Editing a minibinder against a Xanthomonas two-component regulator

The target was a two-component system regulatory protein from Xanthomonas, possibly a single domain of it, and the starting design was a 94-residue minibinder. Every structure and binding effect described here was computed, not measured.

Target sequence: MRAVLLGATGRDLDLTQVEFRLLRTLCAAPGRVYSREQLMDHVYVDHRIVTDRTVDSHIKNLRRKLAEVGGEEWVRSVYGVGYRFEYLATEA

Starting design: SNRRAKINILIFILMELLINLMKQLGMDEEEARSLWRRYKEGEISPEEIAEFLSEELPVFEKKAGDDEEHQAQVEFYRKALPELKELIEEERRQ

The two are predicted to dock like this:
């Protein structure tokens, strides 16, 4: 699955469509904890996407790409529950 | 450094958050959606988006009330906006 652009200049992170949808879902409601099932519901509905990879695997890849802008900790794991978005200032 | 990439992602994050918060608070989101679309089409500069975001923040600070989730969204907005503005200023000086 190829990268999805983040508007006019979104090419810089090279997110897959799944990674983009996870980011969009999470960042639109910072602090809200999404279960894996809820995240799958937001990601897969529109495209009948069939993927062998788990939400956890996609989140790992999303974090790696966010690290390019210092955002690797923006997607937080909530053990036993799921994930949430939290903005942390980038480290100098 | 990926300053331009960070500008782009912060604008994306803040606009997605803004529009979602408008929906939750029952506000008219059409102006924000129009501005976001024009930004993606290259008609609106990062400075113009940042100015719009700066003008909207006080409105949301007032409307969030005691709702814990809305307060968390406003907190994010408040923290991210100054960083976005600094990055834009740095990009302009380069």

The binder met the target with two helices. On helix 1, Ile9, Phe12 and Ile13 covered a hydrophobic patch that included the target's Leu13, Phe20, Leu23, Cys27, Trp74 and Phe85, while the binder's Glu16 lay against target Arg24. On helix 4, Phe76, Ala80 and Glu83 gathered around the target's Tyr87, and binder Glu69 formed a salt bridge with target Arg32. A script chose the edits, making each mutant from the incumbent, the best design so far.

Mutant 1. Isoleucine in place of Leu10 was computed to be about neutral, and the starting design stayed. Leucine had rested against the target's Tyr87, whereas isoleucine, which branches closer to the backbone, only grazed target Trp74. Hydrogen bonds from the binder's Asn2 and Asn8 also disappeared, suggesting that none of these contacts was indispensable.

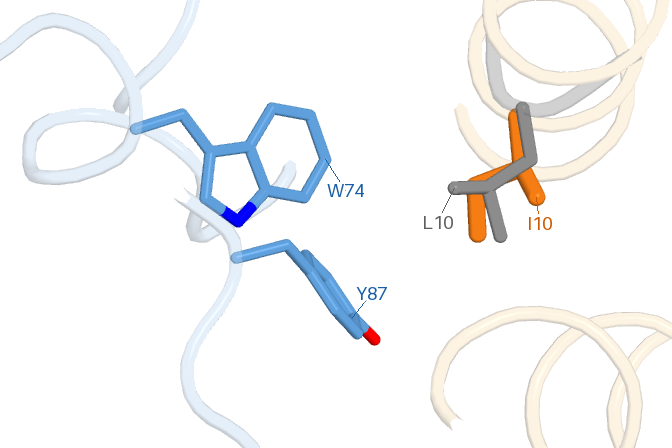
Isoleucine in place of Leu10 near target Trp74 and Tyr87, with the old side chain gray, the new one orange and the target's residues blue. Each close-up shows one of several predicted models, with close polar atoms joined by dashes; some don't hold up in repeat predictions, and the text doesn't count them.

Mutant 2. Arginine in place of both Lys6 and Leu10, with glutamine in place of Ala72, was computed to be unfavorable. Arg6 kept contact with the target's Val69 but lost lysine's hydrogen bond to target Thr90. Arg10 added a hydrogen bond to target Tyr87, and Gln72 stayed peripheral. Two neighboring arginines may have suited this partly hydrophobic edge poorly, though no single edit could be blamed.

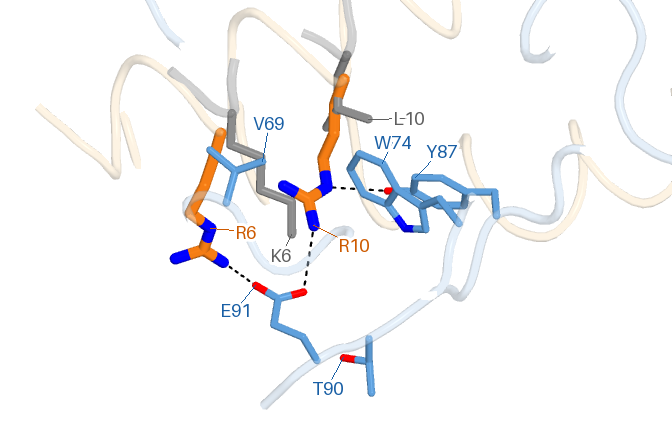
Arginine in place of Leu10 and Lys6, with target Val69, Trp74, Tyr87 and Thr90.

Mutant 3. Asparagine in place of Ala5, tyrosine in place of Glu16 and glutamate in place of Lys79 were together computed to be strongly unfavorable. No reliable binding arrangement emerged. Of the original residues, only Glu16 had made substantial contact, so exchanging an acid for a bulky ring beside the target's positive Arg24 was a plausible cause.

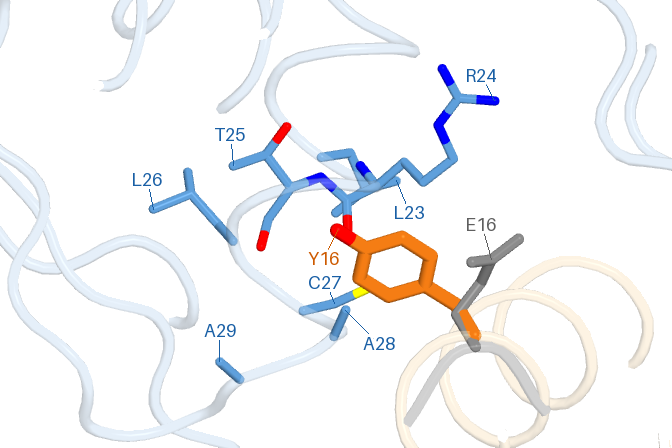
Tyrosine in place of Glu16, laid onto the earlier design's pose near target Arg24, Cys27 and Ala28.

Mutant 4. With proline in place of Ile9, lysine in place of Ala72 and phenylalanine in place of Gln73, the computed effect was strongly unfavorable. The binder could not be placed with confidence. Ile9 had nestled against the target's Leu13 and Trp74, and proline, lacking the backbone hydrogen that a helix uses, may have disrupted both that packing and helix 1.

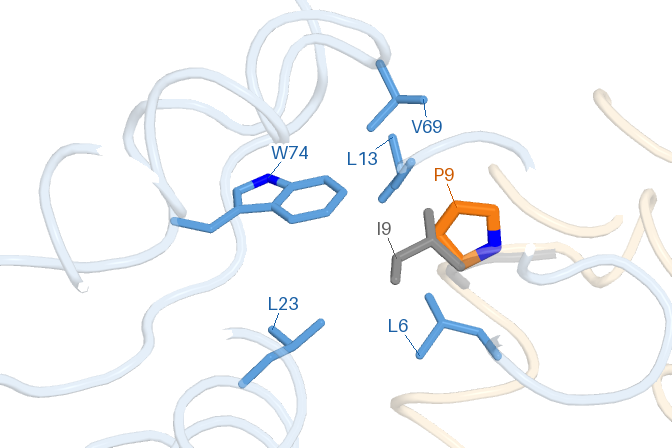
Proline in place of Ile9, overlaid on the earlier pose beside target Leu13, Val69 and Trp74.

Mutant 5. Asparagine in place of Glu16, arginine in place of Lys79 and serine in place of Glu83 were computed to be unfavorable. The shorter, neutral Asn16 only brushed the target's Arg24, and Arg79 remained marginal. Ser83 kept the hydrogen bond to target Tyr87 but not the one to Thr90, while binder Phe12 lost its contact with target Cys27. Looser packing along helix 1 may have contributed.

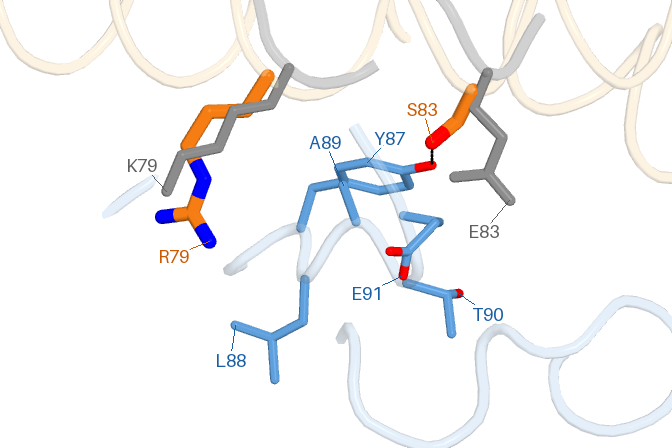
Serine in place of Glu83 and arginine in place of Lys79, beside target Tyr87 through Glu91.

Mutant 6. The combination of proline in place of Glu16, asparagine in place of Lys40 and aspartate in place of Ala80 was computed to be highly unfavorable. It gave no trustworthy complex. Proline could have distorted helix 1 where it met the target's Arg24, and aspartate put a charge where a methyl group had touched target Tyr87.

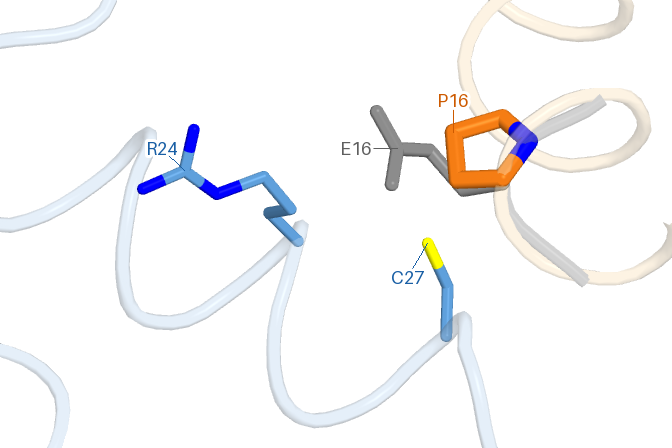
Proline in place of Glu16, set on the earlier pose with target Arg24 and Cys27.

Mutant 7. Methionine in place of Leu17, arginine in place of Lys40 and isoleucine in place of Ala72 were computed to be favorable, and all three passed into the new incumbent. Met17 leaned on the target's Pro30 as leucine had, while positions 40 and 72 still only skimmed the target. The binder's Asn8 lost a hydrogen bond. These contacts did not explain the gain.

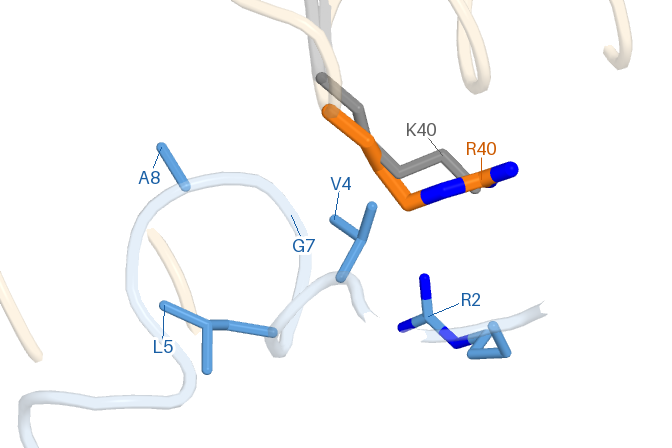
Arginine in place of Lys40, near target Arg2, Val4, Gly7 and Ala8.

Mutant 8. Isoleucine in place of Phe76 made little computed difference and was not kept. The smaller side chain retained contact with the target's Pro30 and Tyr87 but no longer reached its Phe85. Apparently neither that contact nor an aromatic ring was required here.

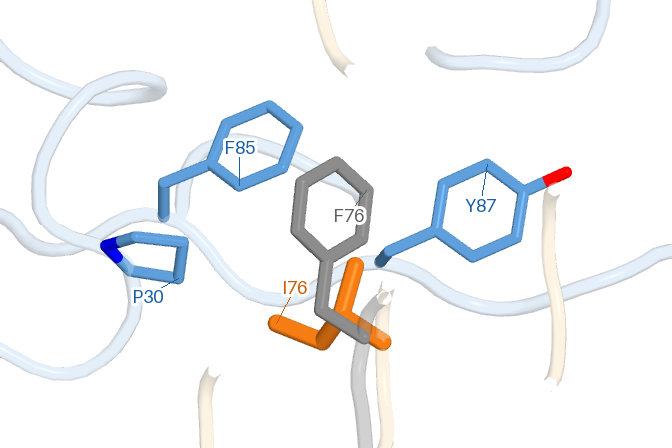
Isoleucine in place of Phe76, among target Pro30, Phe85 and Tyr87.

Mutant 9. Isoleucine in place of Met17, phenylalanine in place of Tyr39 and lysine in place of Glu69 were computed to be roughly neutral, leaving the incumbent unchanged. Ile17 still met the target's Pro30, Phe39 gained contact with target Gly7, and Lys69 lost what had become a faint contact with target Arg32. The binder's Arg4 and Ala5 formed new hydrogen bonds, but the additions brought no net benefit.

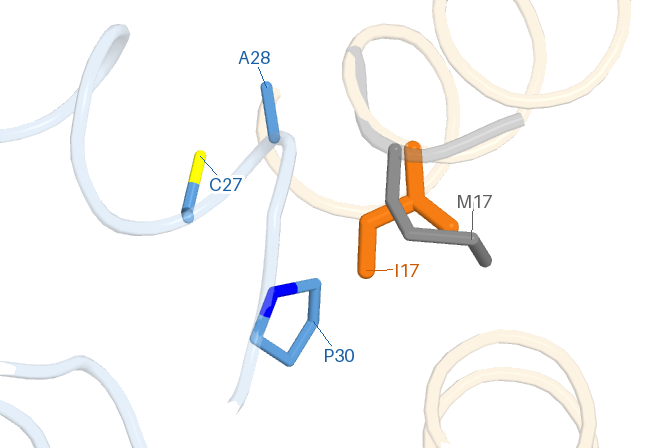
Isoleucine in place of Met17, beside target Cys27, Ala28 and Pro30.

Mutant 10. For tyrosine in place of Phe12, leucine in place of Phe76 and methionine in place of Glu83, the computed result was strongly unfavorable. The binder's position became uncertain. Phe12 had sat among the target's Phe20, Leu23, Arg24 and Cys27, where an added hydroxyl may have been hard to accommodate. Methionine also could not reproduce glutamate's hydrogen bond to target Tyr87.

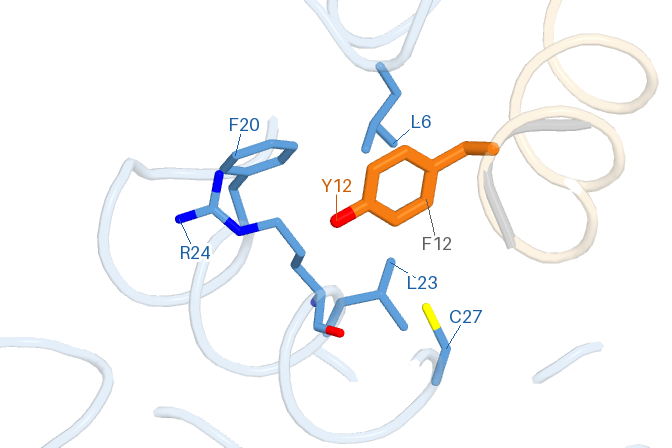
Tyrosine in place of Phe12, laid onto the earlier pose among target Phe20, Leu23, Arg24 and Cys27.

Mutant 11. Asparagine in place of Leu10, threonine in place of Ile13 and valine in place of Glu83 were computed to be very unfavorable, with no dependable pose. Between them, Leu10 and Ile13 had covered the target's Cys27, Trp74, Phe85 and Tyr87. Smaller polar residues probably matched that aromatic surface poorly, and valine's side chain could not hydrogen-bond to target Tyr87.

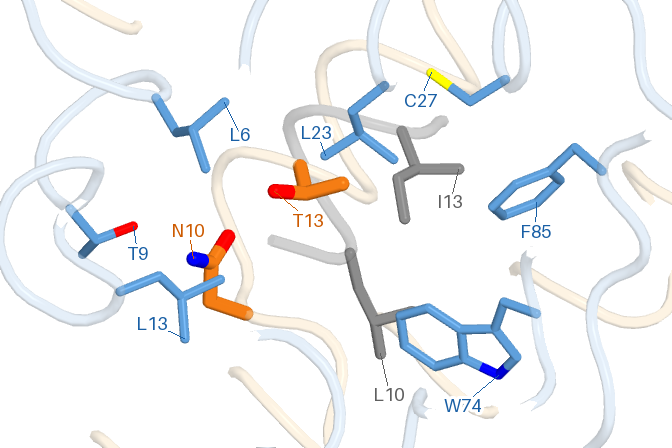
Asparagine in place of Leu10 and threonine in place of Ile13, on the earlier pose near target Cys27, Trp74 and Phe85.

Mutant 12. Together, methionine in place of Ile9, proline in place of Glu16 and tyrosine in place of Phe76 were computed to be strongly unfavorable. The new contacts could not be read reliably. As in mutant 6, a proline within helix 1, where glutamate had met the target's Arg24, was the likeliest suspect, but its effect was not isolated.

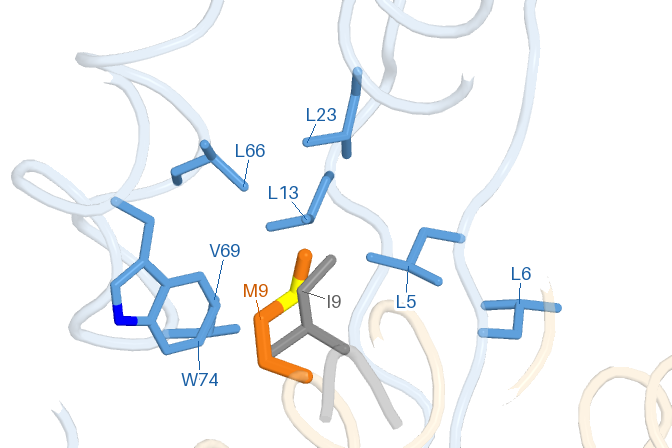
Methionine in place of Ile9, with target Leu13, Leu66, Val69 and Trp74.

Mutant 13. Histidine in place of Phe76 was computed to be favorable, and this mutant became the incumbent. His76 kept contact with the target's Pro30 and Tyr87 and exchanged target Phe85 for Glu86, while binder Glu16 gained contact with target Ala28. This lone edit earned the credit, perhaps because a smaller, more polar ring suited a site bordered by an acid.

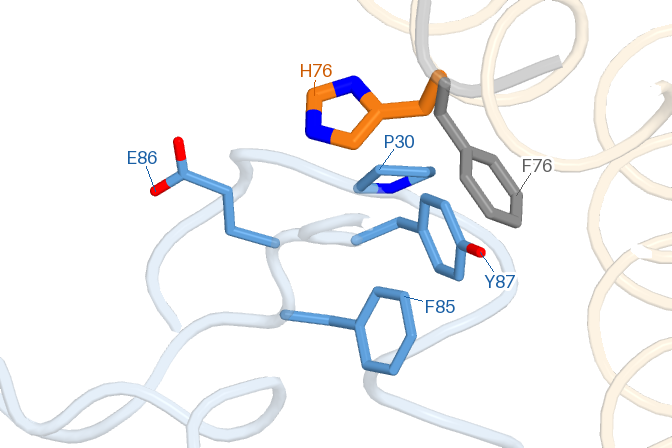
Histidine in place of Phe76, with target Pro30, Phe85, Glu86 and Tyr87.

Mutant 14. Aspartate in place of Ser1, isoleucine in place of Leu10 and tyrosine in place of Ile13 were computed to be unfavorable. Asp1 hardly reached the target. Tyr13 gained the target's Pro30 and Tyr87, but both it and Ile10 gave up target Trp74, and binder Glu16 lost its packing against target Cys27 and Ala28. The larger ring may have shifted how helix 1 sat.

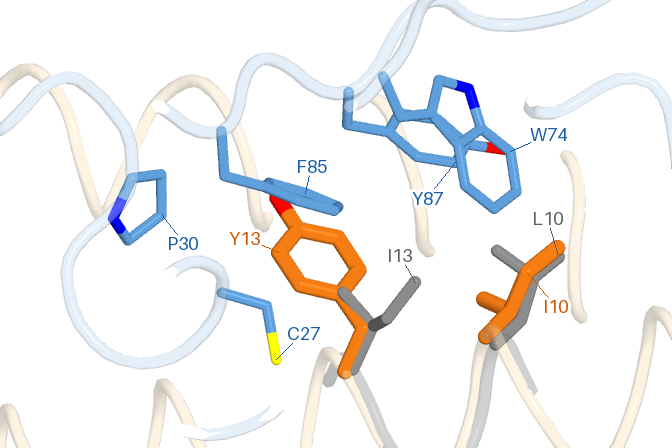
Tyrosine in place of Ile13 and isoleucine in place of Leu10, near target Cys27, Pro30, Trp74 and Tyr87.

Mutant 15. Glutamine in place of Lys6, with tyrosine in place of both Ile9 and Ile13, was computed to be highly unfavorable. No convincing complex was predicted. The two isoleucines had shared the target's Trp74 and filled the hydrophobic space around it, which probably could not take two large rings tipped with hydroxyls.

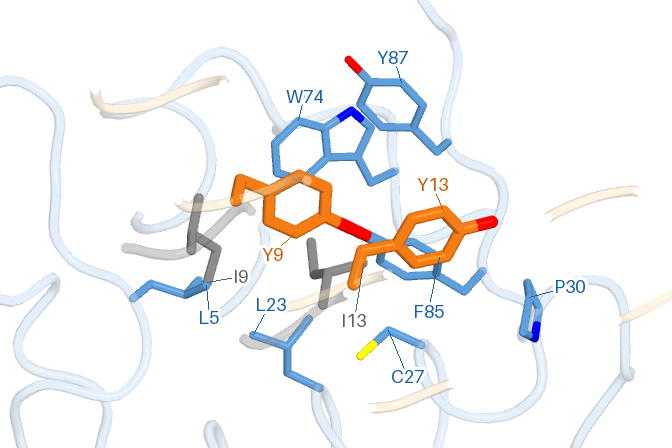
Tyrosine in place of Ile9 and Ile13, among target Leu23, Cys27, Trp74 and Phe85.

Mutant 16. Valine in place of Ala5, arginine in place of Lys6 and phenylalanine in place of Ala80 were computed to be about neutral and were not adopted. Val5 reached the target's Asp12, Arg6 hydrogen-bonded to the backbone of target Val69, and Phe80 added target Trp74 and Phe85. However, binder Ile9 lost target Trp74 and binder Leu10 lost target Tyr87, so gains and losses may have cancelled.

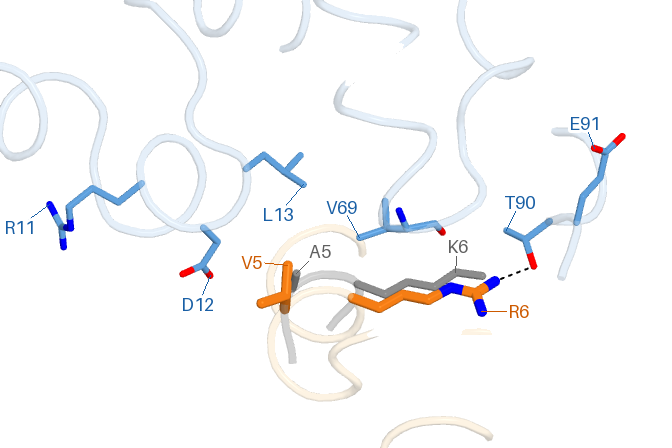
Arginine in place of Lys6 and valine in place of Ala5, near target Asp12, Val69 and Thr90.

Mutant 17. Valine in place of His76, aspartate in place of Glu83 and leucine in place of Lys85 were computed to be favorable, and all three were kept. Val76 held the target's Pro30 and Tyr87 without its Glu86, Asp83 preserved the hydrogen bond to target Tyr87, and Leu85 made no lasting contact. The binder's Asn8, Ile9 and Phe12 gained contacts with target Thr9 as helix 1 shed others. Reseating may have helped, but no single edit could be credited.

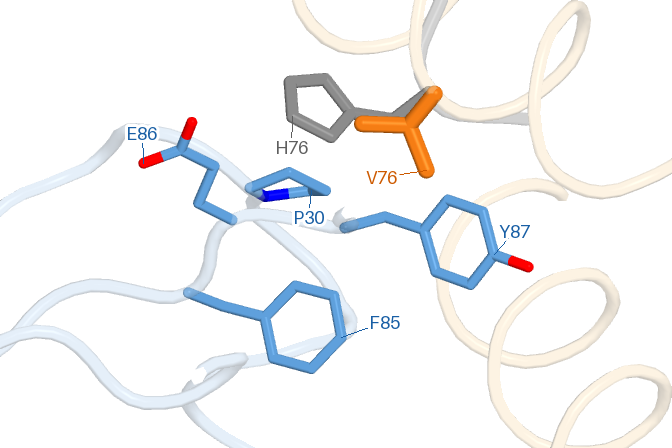
Valine in place of His76, beside target Pro30, Phe85, Glu86 and Tyr87.

Mutant 17 was the best design overall, computed to be far more favorable than the start, with a confidently predicted interface. Its differences from the start were Met17, Arg40, Ile72, Val76, Asp83 and Leu85.

Final design: SNRRAKINILIFILMEMLINLMKQLGMDEEEARSLWRRYREGEISPEEIAEFLSEELPVFEKKAGDDEEHQIQVEVYRKALPDLLELIEEERRQ

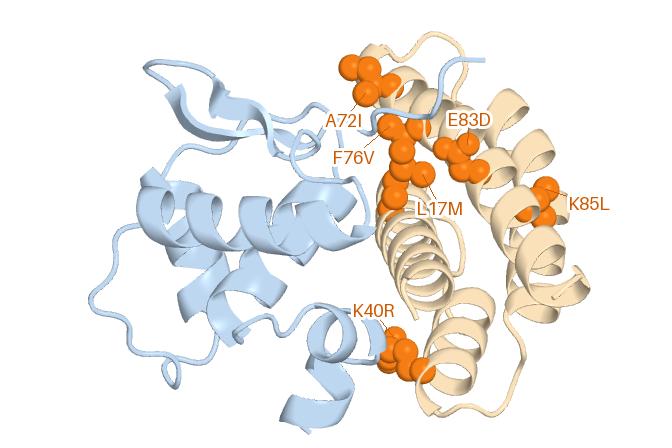
The whole final complex, with the target pale blue, the binder pale orange and side chains that differ from the start as orange spheres.

The predictions favored a binder with a hydrophobic face on helix 1: Ile9 and Ile13 around the target's Trp74, Phe12 against target Phe20 and Leu23, and a nonpolar residue at position 17 on target Pro30. Alongside these, binder Glu16 lay against target Arg24, and binder Asn20 hydrogen-bonded to the backbone of target Ala28. Every mutant that altered binder position 9, 12, 13 or 16 was computed to be unfavorable, although each carried other edits too.

On helix 4, the predictions favored keeping hold of the target's Pro30 and Tyr87. Binder position 76 accepted varied chemistry: isoleucine matched phenylalanine, histidine improved on it, and valine served in the best design. That design paired a small Ala80 with an acid at position 83 that hydrogen-bonded to target Tyr87. The results argued against proline within helix 1 and against polar or oversized residues on its hydrophobic face, and extra contacts at the rim did not by themselves improve predicted binding.